The target is an HP0268 domain-containing protein from Helicobacter, and the sequence shown may be just one domain of it.

Target sequence: MENKEIKLAKESLKDSKSESISLAKMGEIVDKGGKNGAFFYLSKDNQEKDLKKLESFFKARKRNIMLRELRYNMDTKDYIYELHVL

The binding site spans a set of strands and the loops beside them, mixing aromatic, aliphatic and charged side chains. The binder is a helical minibinder of 93 residues.

Starting binder sequence: SAFRVDLEGLSPDEVFFQATMFLSRLHTAAYYIRYLGDSEGVSFEEVARSYRKVRRRLEEIAKRLGGEDRQQARLLLRELEREYRALREARAQ

In silico complex, binder last:
Amino acid sequence: MENKEIKLAKESLKDSKSESISLAKMGEIVDKGGKNGAFFYLSKDNQEKDLKKLESFFKARKRNIMLRELRYNMDTKDYIYELHVL
Amino acid sequence: SAFRVDLEGLSPDEVFFQATMFLSRLHTAAYYIRYLGDSEGVSFEEVARSYRKVRRRLEEIAKRLGGEDRQQARLLLRELEREYRALREARAQ
């Protein structure tokens, strides 16, 4: 589970590829954020099963998560996920 | 610098993407201040500078272009004003 890779959103629409991050690394970043936790911007291409693994991972660490779609233009297919882990 | 933006050379869609990310950070910062009492990591000077950059560029798009680009720019301008005001109000409380 903790070595599972999650696809990050592109930093710019010019980028041809997005990067990935392990759940373990996300956990480290959240822990370093203290009470503020951390934000991650995730690709819409993550499968639902992987987003569920992400949720389970942080719930086991006693963290709350908030996941929402950020649509950036008029096309409903043009969005990324914003994840906040507290 | 979580609020720094760089809009040089970007197409309208790329600007919309960056503006959307910035709006999300404003919304989040207002949430932290209002409900968690935490303004740590928020440079209001940086926020103000970036707000002006994003607003100016969206205004240019809305003025120079038409159609969907104009419509999206105007939508984002309304959201930008709303979120920036919400952040300033959260700070003042």

All structures and changes in binding described here come from computation, not measurement. Each candidate is made from the running best, initially the starting binder, and compared with it.

## Candidate 1: Glu14Phe

Would the Glu14Phe variant be expected to bind the target less well than the running best?

Result: Yes, weaker binding is predicted. Binder Glu14, in helix 1, rests against the target's loop residues Leu13 and Lys14. Phenylalanine removes a negative charge beside that lysine, which may explain the loss, but the variant cannot be placed reliably on the target. Glu14 stays.

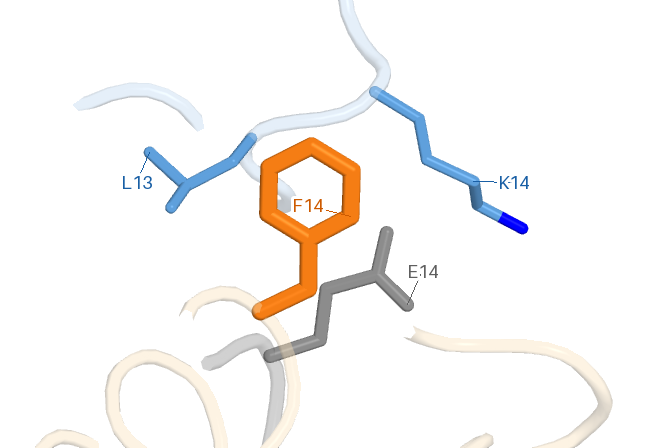
Glu14Phe is shown beside target Leu13 and Lys14, with the old side chain gray, the new one orange and target residues blue. The close-ups each come from a single predicted structure, whose polar contacts are dashed; the text counts only contacts that most of the models share.

## Candidate 2: His27Tyr

Does His27Tyr leave the binder's predicted affinity intact?

Result: No, predicted affinity drops. Binder His27, in helix 1, has no consistent contact with the target, and the variant's position is uncertain. The contacts therefore do not explain the loss, and His27 is kept.

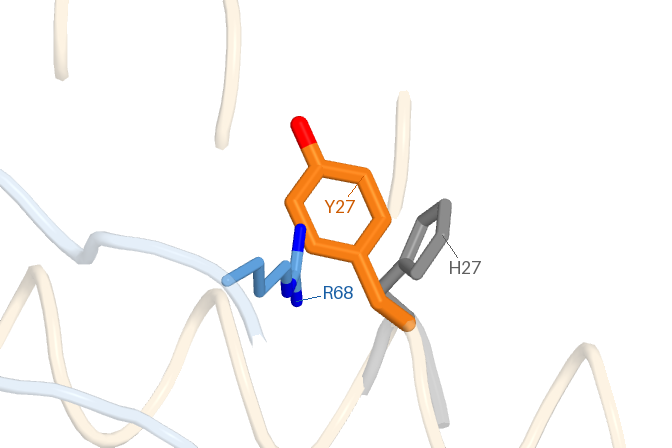
His27Tyr is laid onto the earlier design's pose near target Arg68.

## Candidate 3: Glu68Asp

With Glu68Asp, is the binder predicted to become less sticky toward the target?

Result: No, it is predicted to be about equally sticky. Binder Glu68, in helix 3, grazes target Met74, while aspartate sits more firmly against it. The charge is conserved, and the shorter side chain seems to matter little. The running best is unchanged.

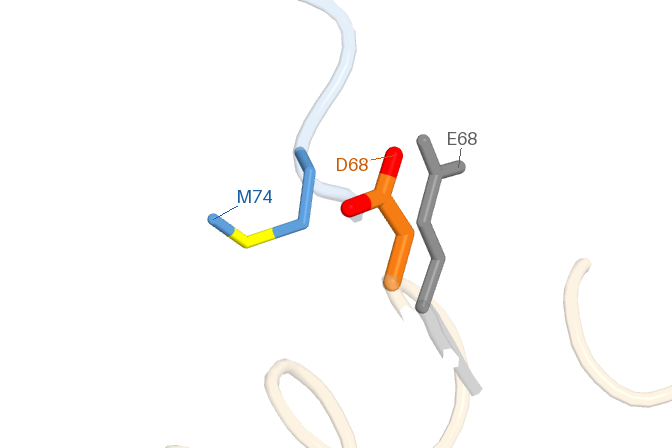
Glu68Asp is shown beside target Met74.

## Candidate 4: Phe17Glu

Does Phe17Glu improve predicted binding to the target?

Result: No, it makes predicted binding far worse. Binder Phe17, in helix 1, nestles against target Ser12, Leu13 and Tyr72. The glutamate variant has no dependable placement, probably because a charged group is a poor substitute for a ring among these largely hydrophobic neighbors. The replacement is dropped.

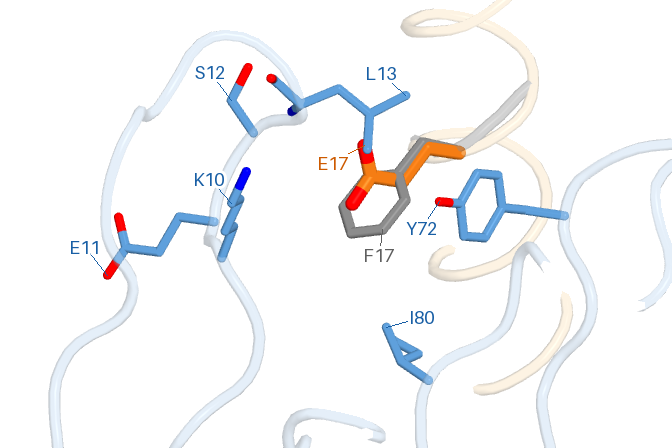
Phe17Glu is laid onto the earlier design's pose among target residues including Ser12, Leu13, Tyr72 and Ile80.

## Candidate 5: Glu40Leu

Should I expect Glu40Leu to leave binding intact, or change it?

Result: Expect binding to stay intact. Glu40, in a binder loop, makes no lasting target contact, whereas leucine reaches target Asn36. A hydrophobic side chain presumably gains little against this polar loop residue. Glu40 stays.

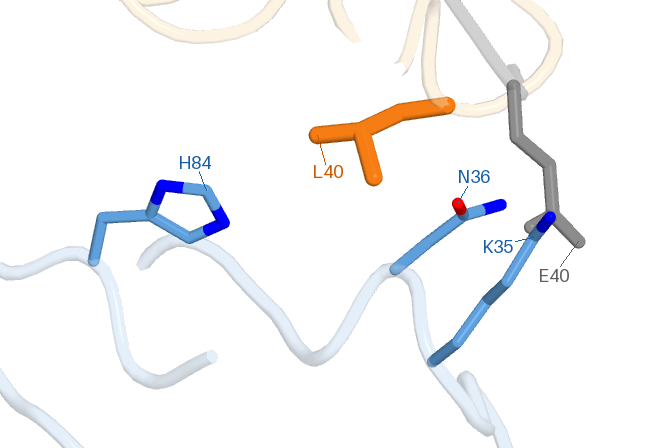
Glu40Leu is shown near target Lys35, Asn36 and His84, with the old binder laid onto the new pose.

## Candidate 6: Gln72Phe

Does Gln72Phe weaken predicted binding?

Result: No, it strengthens predicted binding. Binder Gln72, in helix 3, hydrogen-bonds to the backbone of target Tyr72 and lies against target Asn73 and Met74. Phenylalanine gives up the bond but presses against Tyr72 as well as Asn73 and Met74. Covering the tyrosine and methionine with a nonpolar ring is plausibly worth more than the lost bond. This candidate becomes the running best.

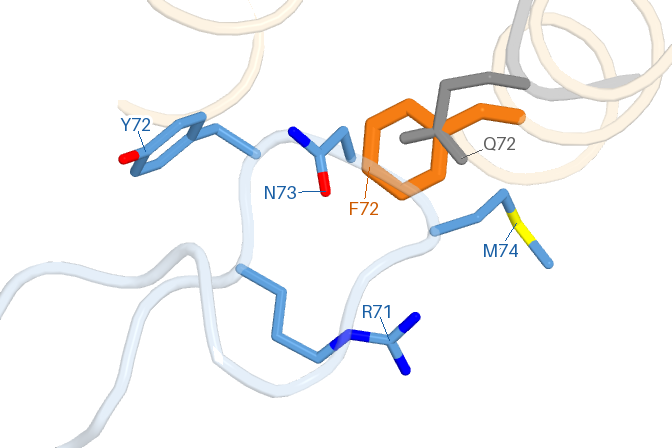
Binder Gln72Phe is shown with target Arg71, Tyr72, Asn73 and Met74.

## Candidate 7: Glu14Asp, Ser24Gln and Arg25Ile

Would weaker binding be expected from Glu14Asp, Ser24Gln and Arg25Ile together?

Result: Yes, far weaker binding is predicted. In helix 1 of the running best, Glu14 forms a salt bridge with target Lys14, Ser24 hydrogen-bonds to target Arg68 and Glu82, and Arg25 hydrogen-bonds to target Tyr41. Aspartate has a shorter reach, glutamine needs more room, and isoleucine's side chain cannot hydrogen-bond. Any of these could disturb the polar contacts, but the variant's placement is uncertain and no single replacement can be blamed. None is carried forward.

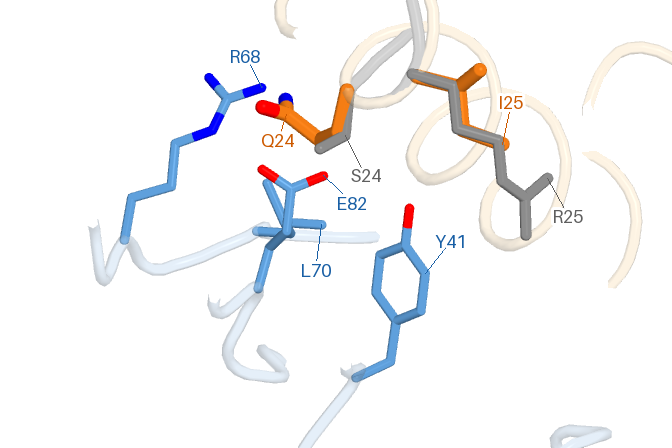
Ser24Gln and Arg25Ile are laid onto the earlier design's pose near target Tyr41, Arg68, Leu70 and Glu82.

## Candidate 8: Glu14Tyr

Does Glu14Tyr leave the binder's computed affinity intact?

Result: No, computed affinity drops. Tyrosine lies against target Leu13 and Lys14, but it cannot reproduce the salt bridge from binder Glu14 to that lysine. Contact from the ring apparently fails to make up for the lost charge pairing. Glu14 is retained.

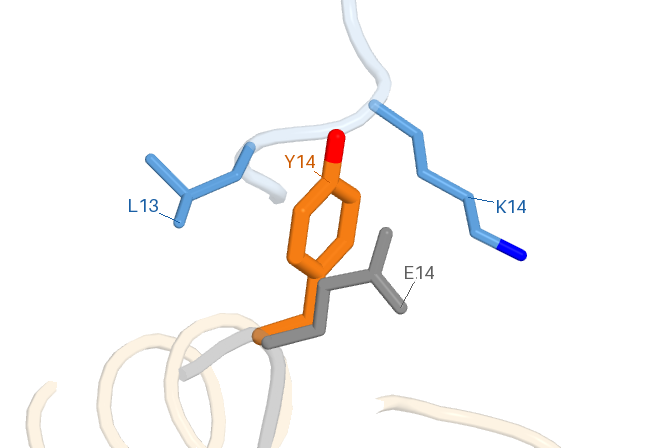
Glu14Tyr is shown beside target Leu13 and Lys14, with the old binder laid onto the new pose.

## Candidate 9: Phe72Tyr

With Phe72Tyr, is the binder expected to become less sticky toward the target?

Result: No, it is expected to be about as sticky. The binder's new tyrosine keeps phenylalanine's contacts with target Tyr72, Asn73 and Met74, and adds a hydrogen bond to the backbone of target Arg71. The ring seems to do the useful work, with the bond perhaps only repaying the hydroxyl's removal from water. Phe72 stays.

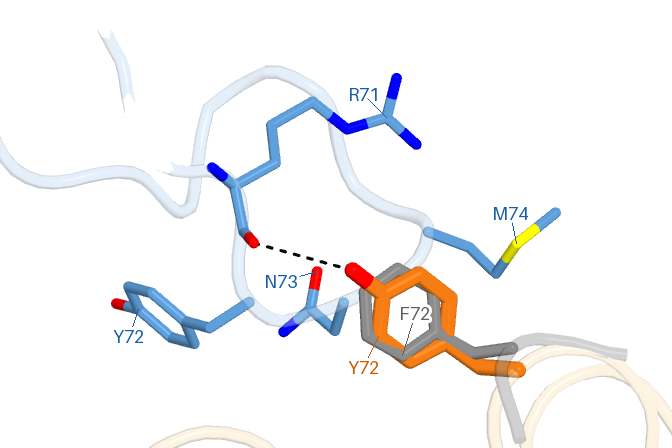
Binder Phe72Tyr is shown with target Arg71, Tyr72, Asn73 and Met74.

## Candidate 10: Phe16Tyr

Does Phe16Tyr improve modelled binding to the target?

Result: No, it makes modelled binding worse. Binder Phe16, in helix 1, only brushes target Tyr72, and tyrosine adds a faint contact with target Asn73. Elsewhere, binder Thr28 gains a hydrogen bond to target Tyr41, but binder Phe17 loses contact with target Ile80, and binder Tyr32 loses its hydrogen bond to target His84. These distant changes suggest that the helix sits differently. Phe16 is kept.

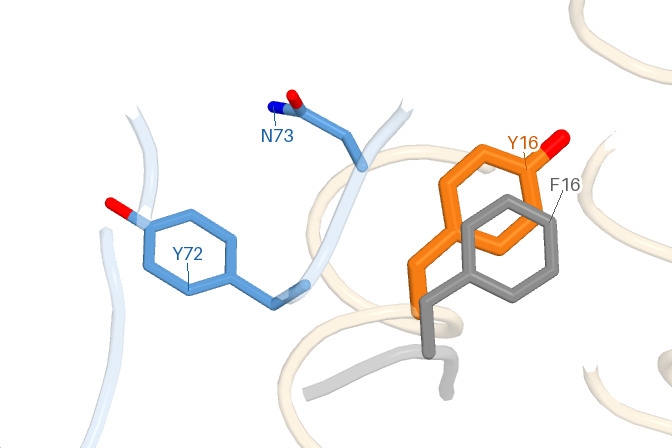
Phe16Tyr is shown near target Tyr72 and Asn73.

## Candidate 11: Asp13Gln

Should I expect Asp13Gln to preserve binding, or change it?

Result: Expect binding to be preserved. Binder Asp13, in helix 1, skims target Leu13, and the longer, neutral glutamine makes fuller contact with it. Neither the charge nor the added contact appears to count for much, so Asp13 remains.

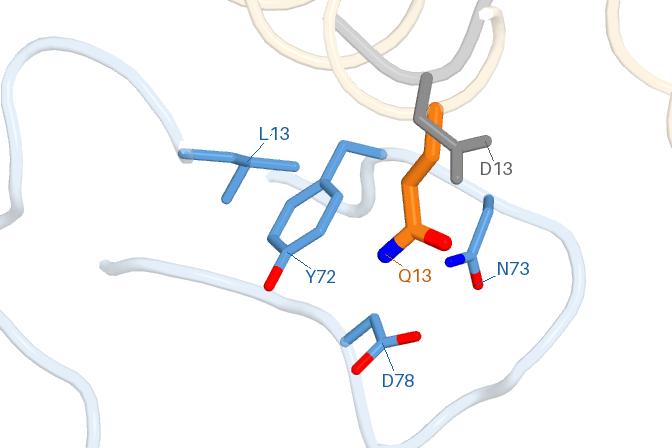
Asp13Gln is shown with target Leu13, Tyr72, Asn73 and Asp78.

## Candidate 12: Phe16Val

Does Phe16Val weaken predicted binding?

Result: Yes, predicted binding weakens. Valine, like binder Phe16, makes only glancing contact with target Tyr72, but binder Phe17 again loses touch with target Ile80. Both a smaller side chain and a hydroxyl-bearing ring bring that loss, suggesting that Phe16 helps position its neighbor. The running best is unchanged.

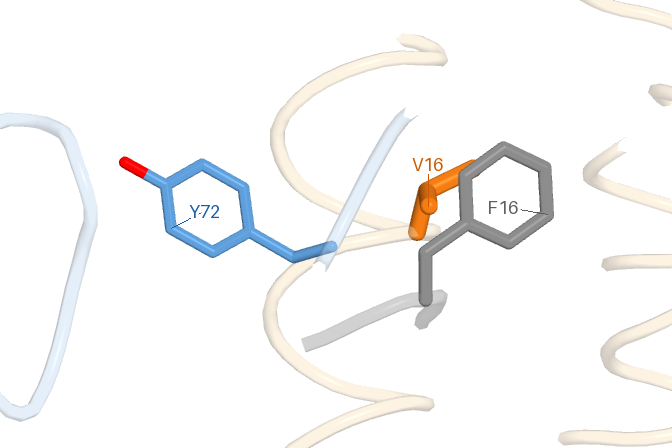
Phe16Val is shown near target Tyr72.

## Candidate 13: Asp38Ser

Would the Asp38Ser variant be expected to bind less well than the running best?

Result: No, comparable binding is predicted. Asp38, in a binder loop, leans on target Lys35 and hydrogen-bonds to target Asn36, while serine only just reaches Asn36. These loop contacts may be worth little because water competes for them. Asp38 stays in the running best.

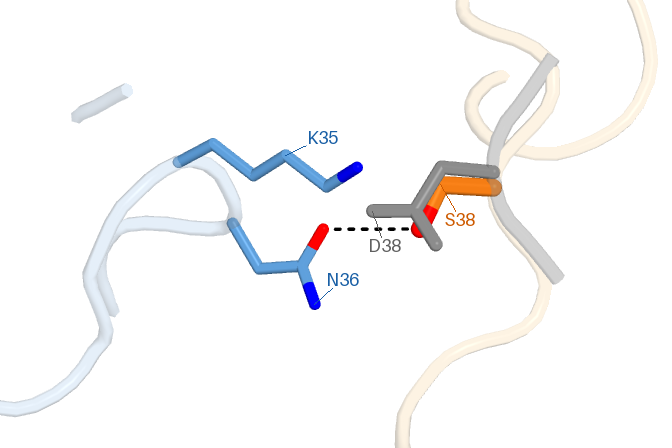
Asp38Ser is shown beside target Lys35 and Asn36.

## Candidate 14: Glu68Gln

Does Glu68Gln leave the binder's predicted affinity intact?

Result: Yes, predicted affinity is intact. Glutamate and glutamine both rest against target Met74. Together with the aspartate variant, this suggests that binder position 68 needs neither a negative charge nor an exact length. Glu68 remains.

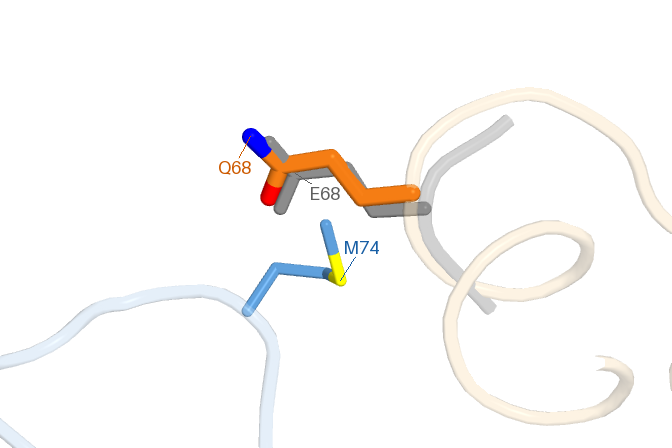
Glu68Gln is shown beside target Met74.

## Candidate 15: Glu14Phe alongside Phe72

With Glu14Phe, is the binder that now carries Phe72 predicted to become less sticky?

Result: Yes, it is predicted to be much less sticky. The replacement removes the acid that pairs with target Lys14, and again no trustworthy arrangement of the complex emerges. Phenylalanine and tyrosine both fare poorly here, consistent with a preference for negative charge beside that lysine. Glu14 stays.

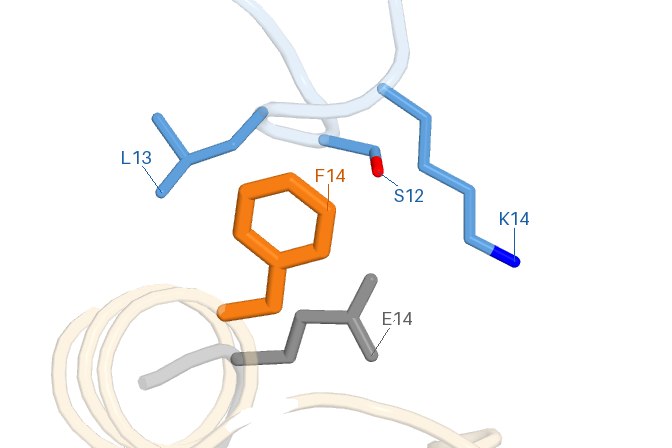
Glu14Phe is shown with target Ser12, Leu13 and Lys14.

## Candidate 16: Phe17Tyr

Does Phe17Tyr improve predicted binding to the target?

Result: Yes, predicted binding improves greatly. Tyrosine keeps the contacts of binder Phe17 with target Leu13, Tyr72 and Ile80, adds target Lys10 and Ser12, and hydrogen-bonds to the Lys10 backbone. Nearby, binder Glu14 stops resting against target Lys14 but settles against target Ser12, hydrogen-bonding to it and to the Leu13 backbone. The hydroxyl probably anchors this target loop while the ring keeps its hydrophobic seat. This candidate becomes the running best.

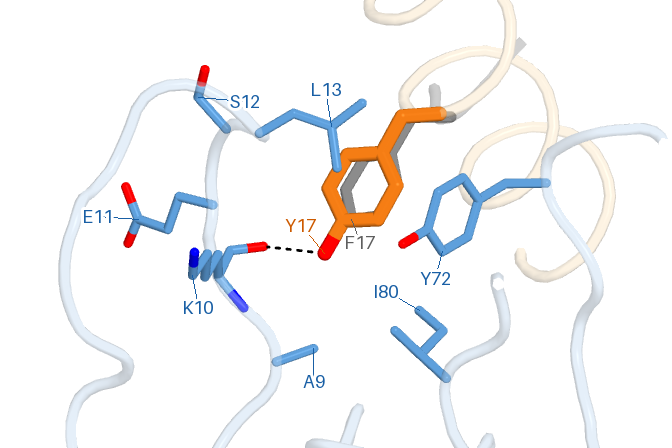
Phe17Tyr is shown among target residues including Lys10, Ser12, Leu13, Tyr72 and Ile80.

## Candidate 17: Tyr32His

Should I expect Tyr32His to leave binding intact, or change it?

Result: Expect binding to stay intact. Binder Tyr32, in helix 1, lies against target Asn36 and His84, hydrogen-bonding to His84 and the Asn36 backbone. Histidine meets target Phe39 instead, and binder Met21 loses contact with target Ile80. The contacts do not show why these losses cost so little. The running best is unchanged.

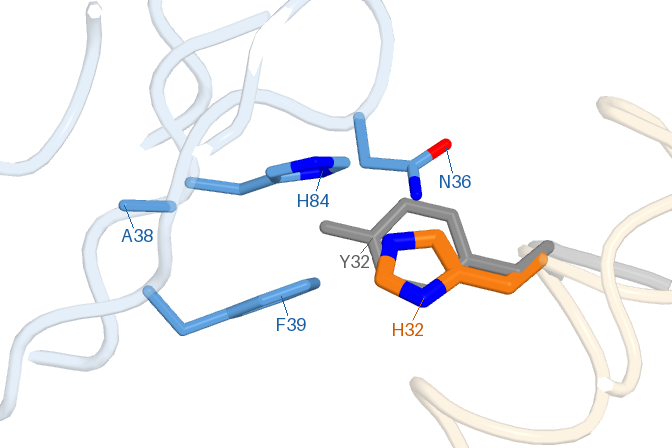
Tyr32His is shown with target Asn36, Ala38, Phe39 and His84.

## Candidate 18: Thr28Val, Tyr32His and Asp38Ser

Do Thr28Val, Tyr32His and Asp38Ser together weaken predicted binding?

Result: No, they strengthen predicted binding. Binder Thr28, in helix 1, touches target Phe39, and valine also reaches target His84. Binder His32 keeps tyrosine's contacts with target Asn36 and His84, including the hydrogen bond to His84, but loses the backbone bond. Binder Ser38 hydrogen-bonds to Asn36, as aspartate does. In addition, binder His27 now meets target Arg68, and binder Tyr31 meets target Met66.

Valine exchanges a hydroxyl for a methyl group, which may suit its aromatic neighbors. The other two replacements are roughly neutral singly, but Thr28Val is never tried alone, so the gain belongs to the combination. All three are carried forward.

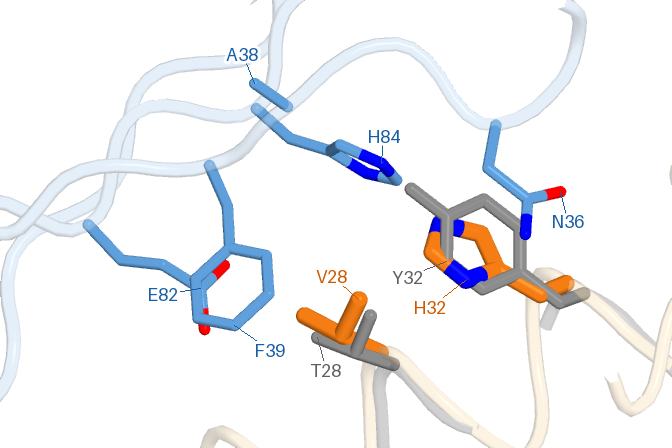
Tyr32His and Thr28Val are shown with target Asn36, Ala38, Phe39, Glu82 and His84.

## What the predictions favor

The best design overall is candidate 18, which carries Phe17Tyr, Thr28Val, Tyr32His, Asp38Ser and Gln72Phe. It is predicted to bind far better than the starting binder, and its interface is modelled with confidence.

Final binder sequence: SAFRVDLEGLSPDEVFYQATMFLSRLHVAAYHIRYLGSSEGVSFEEVARSYRKVRRRLEEIAKRLGGEDRQFARLLLRELEREYRALREARAQ

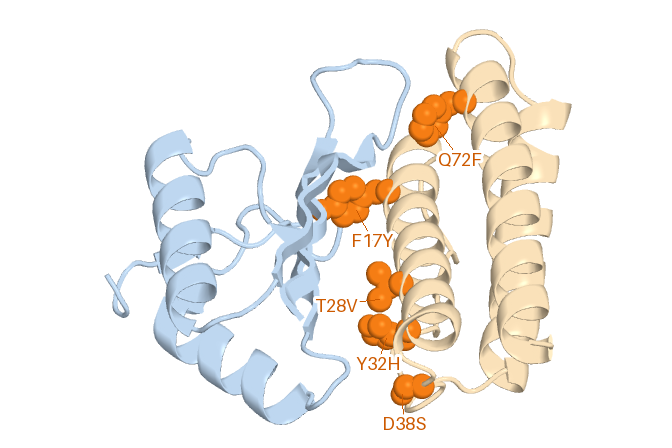
The whole final complex is shown with the target pale blue, the binder pale orange and the side chains that differ from the start as orange spheres.

The predictions favor aromatic rings at binder positions 17 and 72. Tyrosine does best at 17, where it lies among target Leu13, Tyr72 and Ile80 and bonds to the Lys10 backbone. At 72, phenylalanine and tyrosine serve about equally against the target loop from Tyr72 to Met74. Glutamate is favored at binder position 14, beside target Lys14, and phenylalanine at 16, perhaps as support for position 17.

Along the target's strands, binder Thr20, Met21 and Tyr31 supply further contacts, though none is varied, and the small Ser24 hydrogen-bonds to target Tyr41 and Glu82. Binder Val28, His32 and Ser38 are favored as a set, putting a small hydrophobic group against target Phe39 and polar partners beside His84 and Asn36. Binder positions 13, 40 and 68 tolerate the replacements tried.

The binder changes to avoid, on these predictions, are glutamate at 17, aromatic rings at 14, tyrosine or valine at 16, tyrosine at 27, and the combination of Glu14Asp, Ser24Gln and Arg25Ile.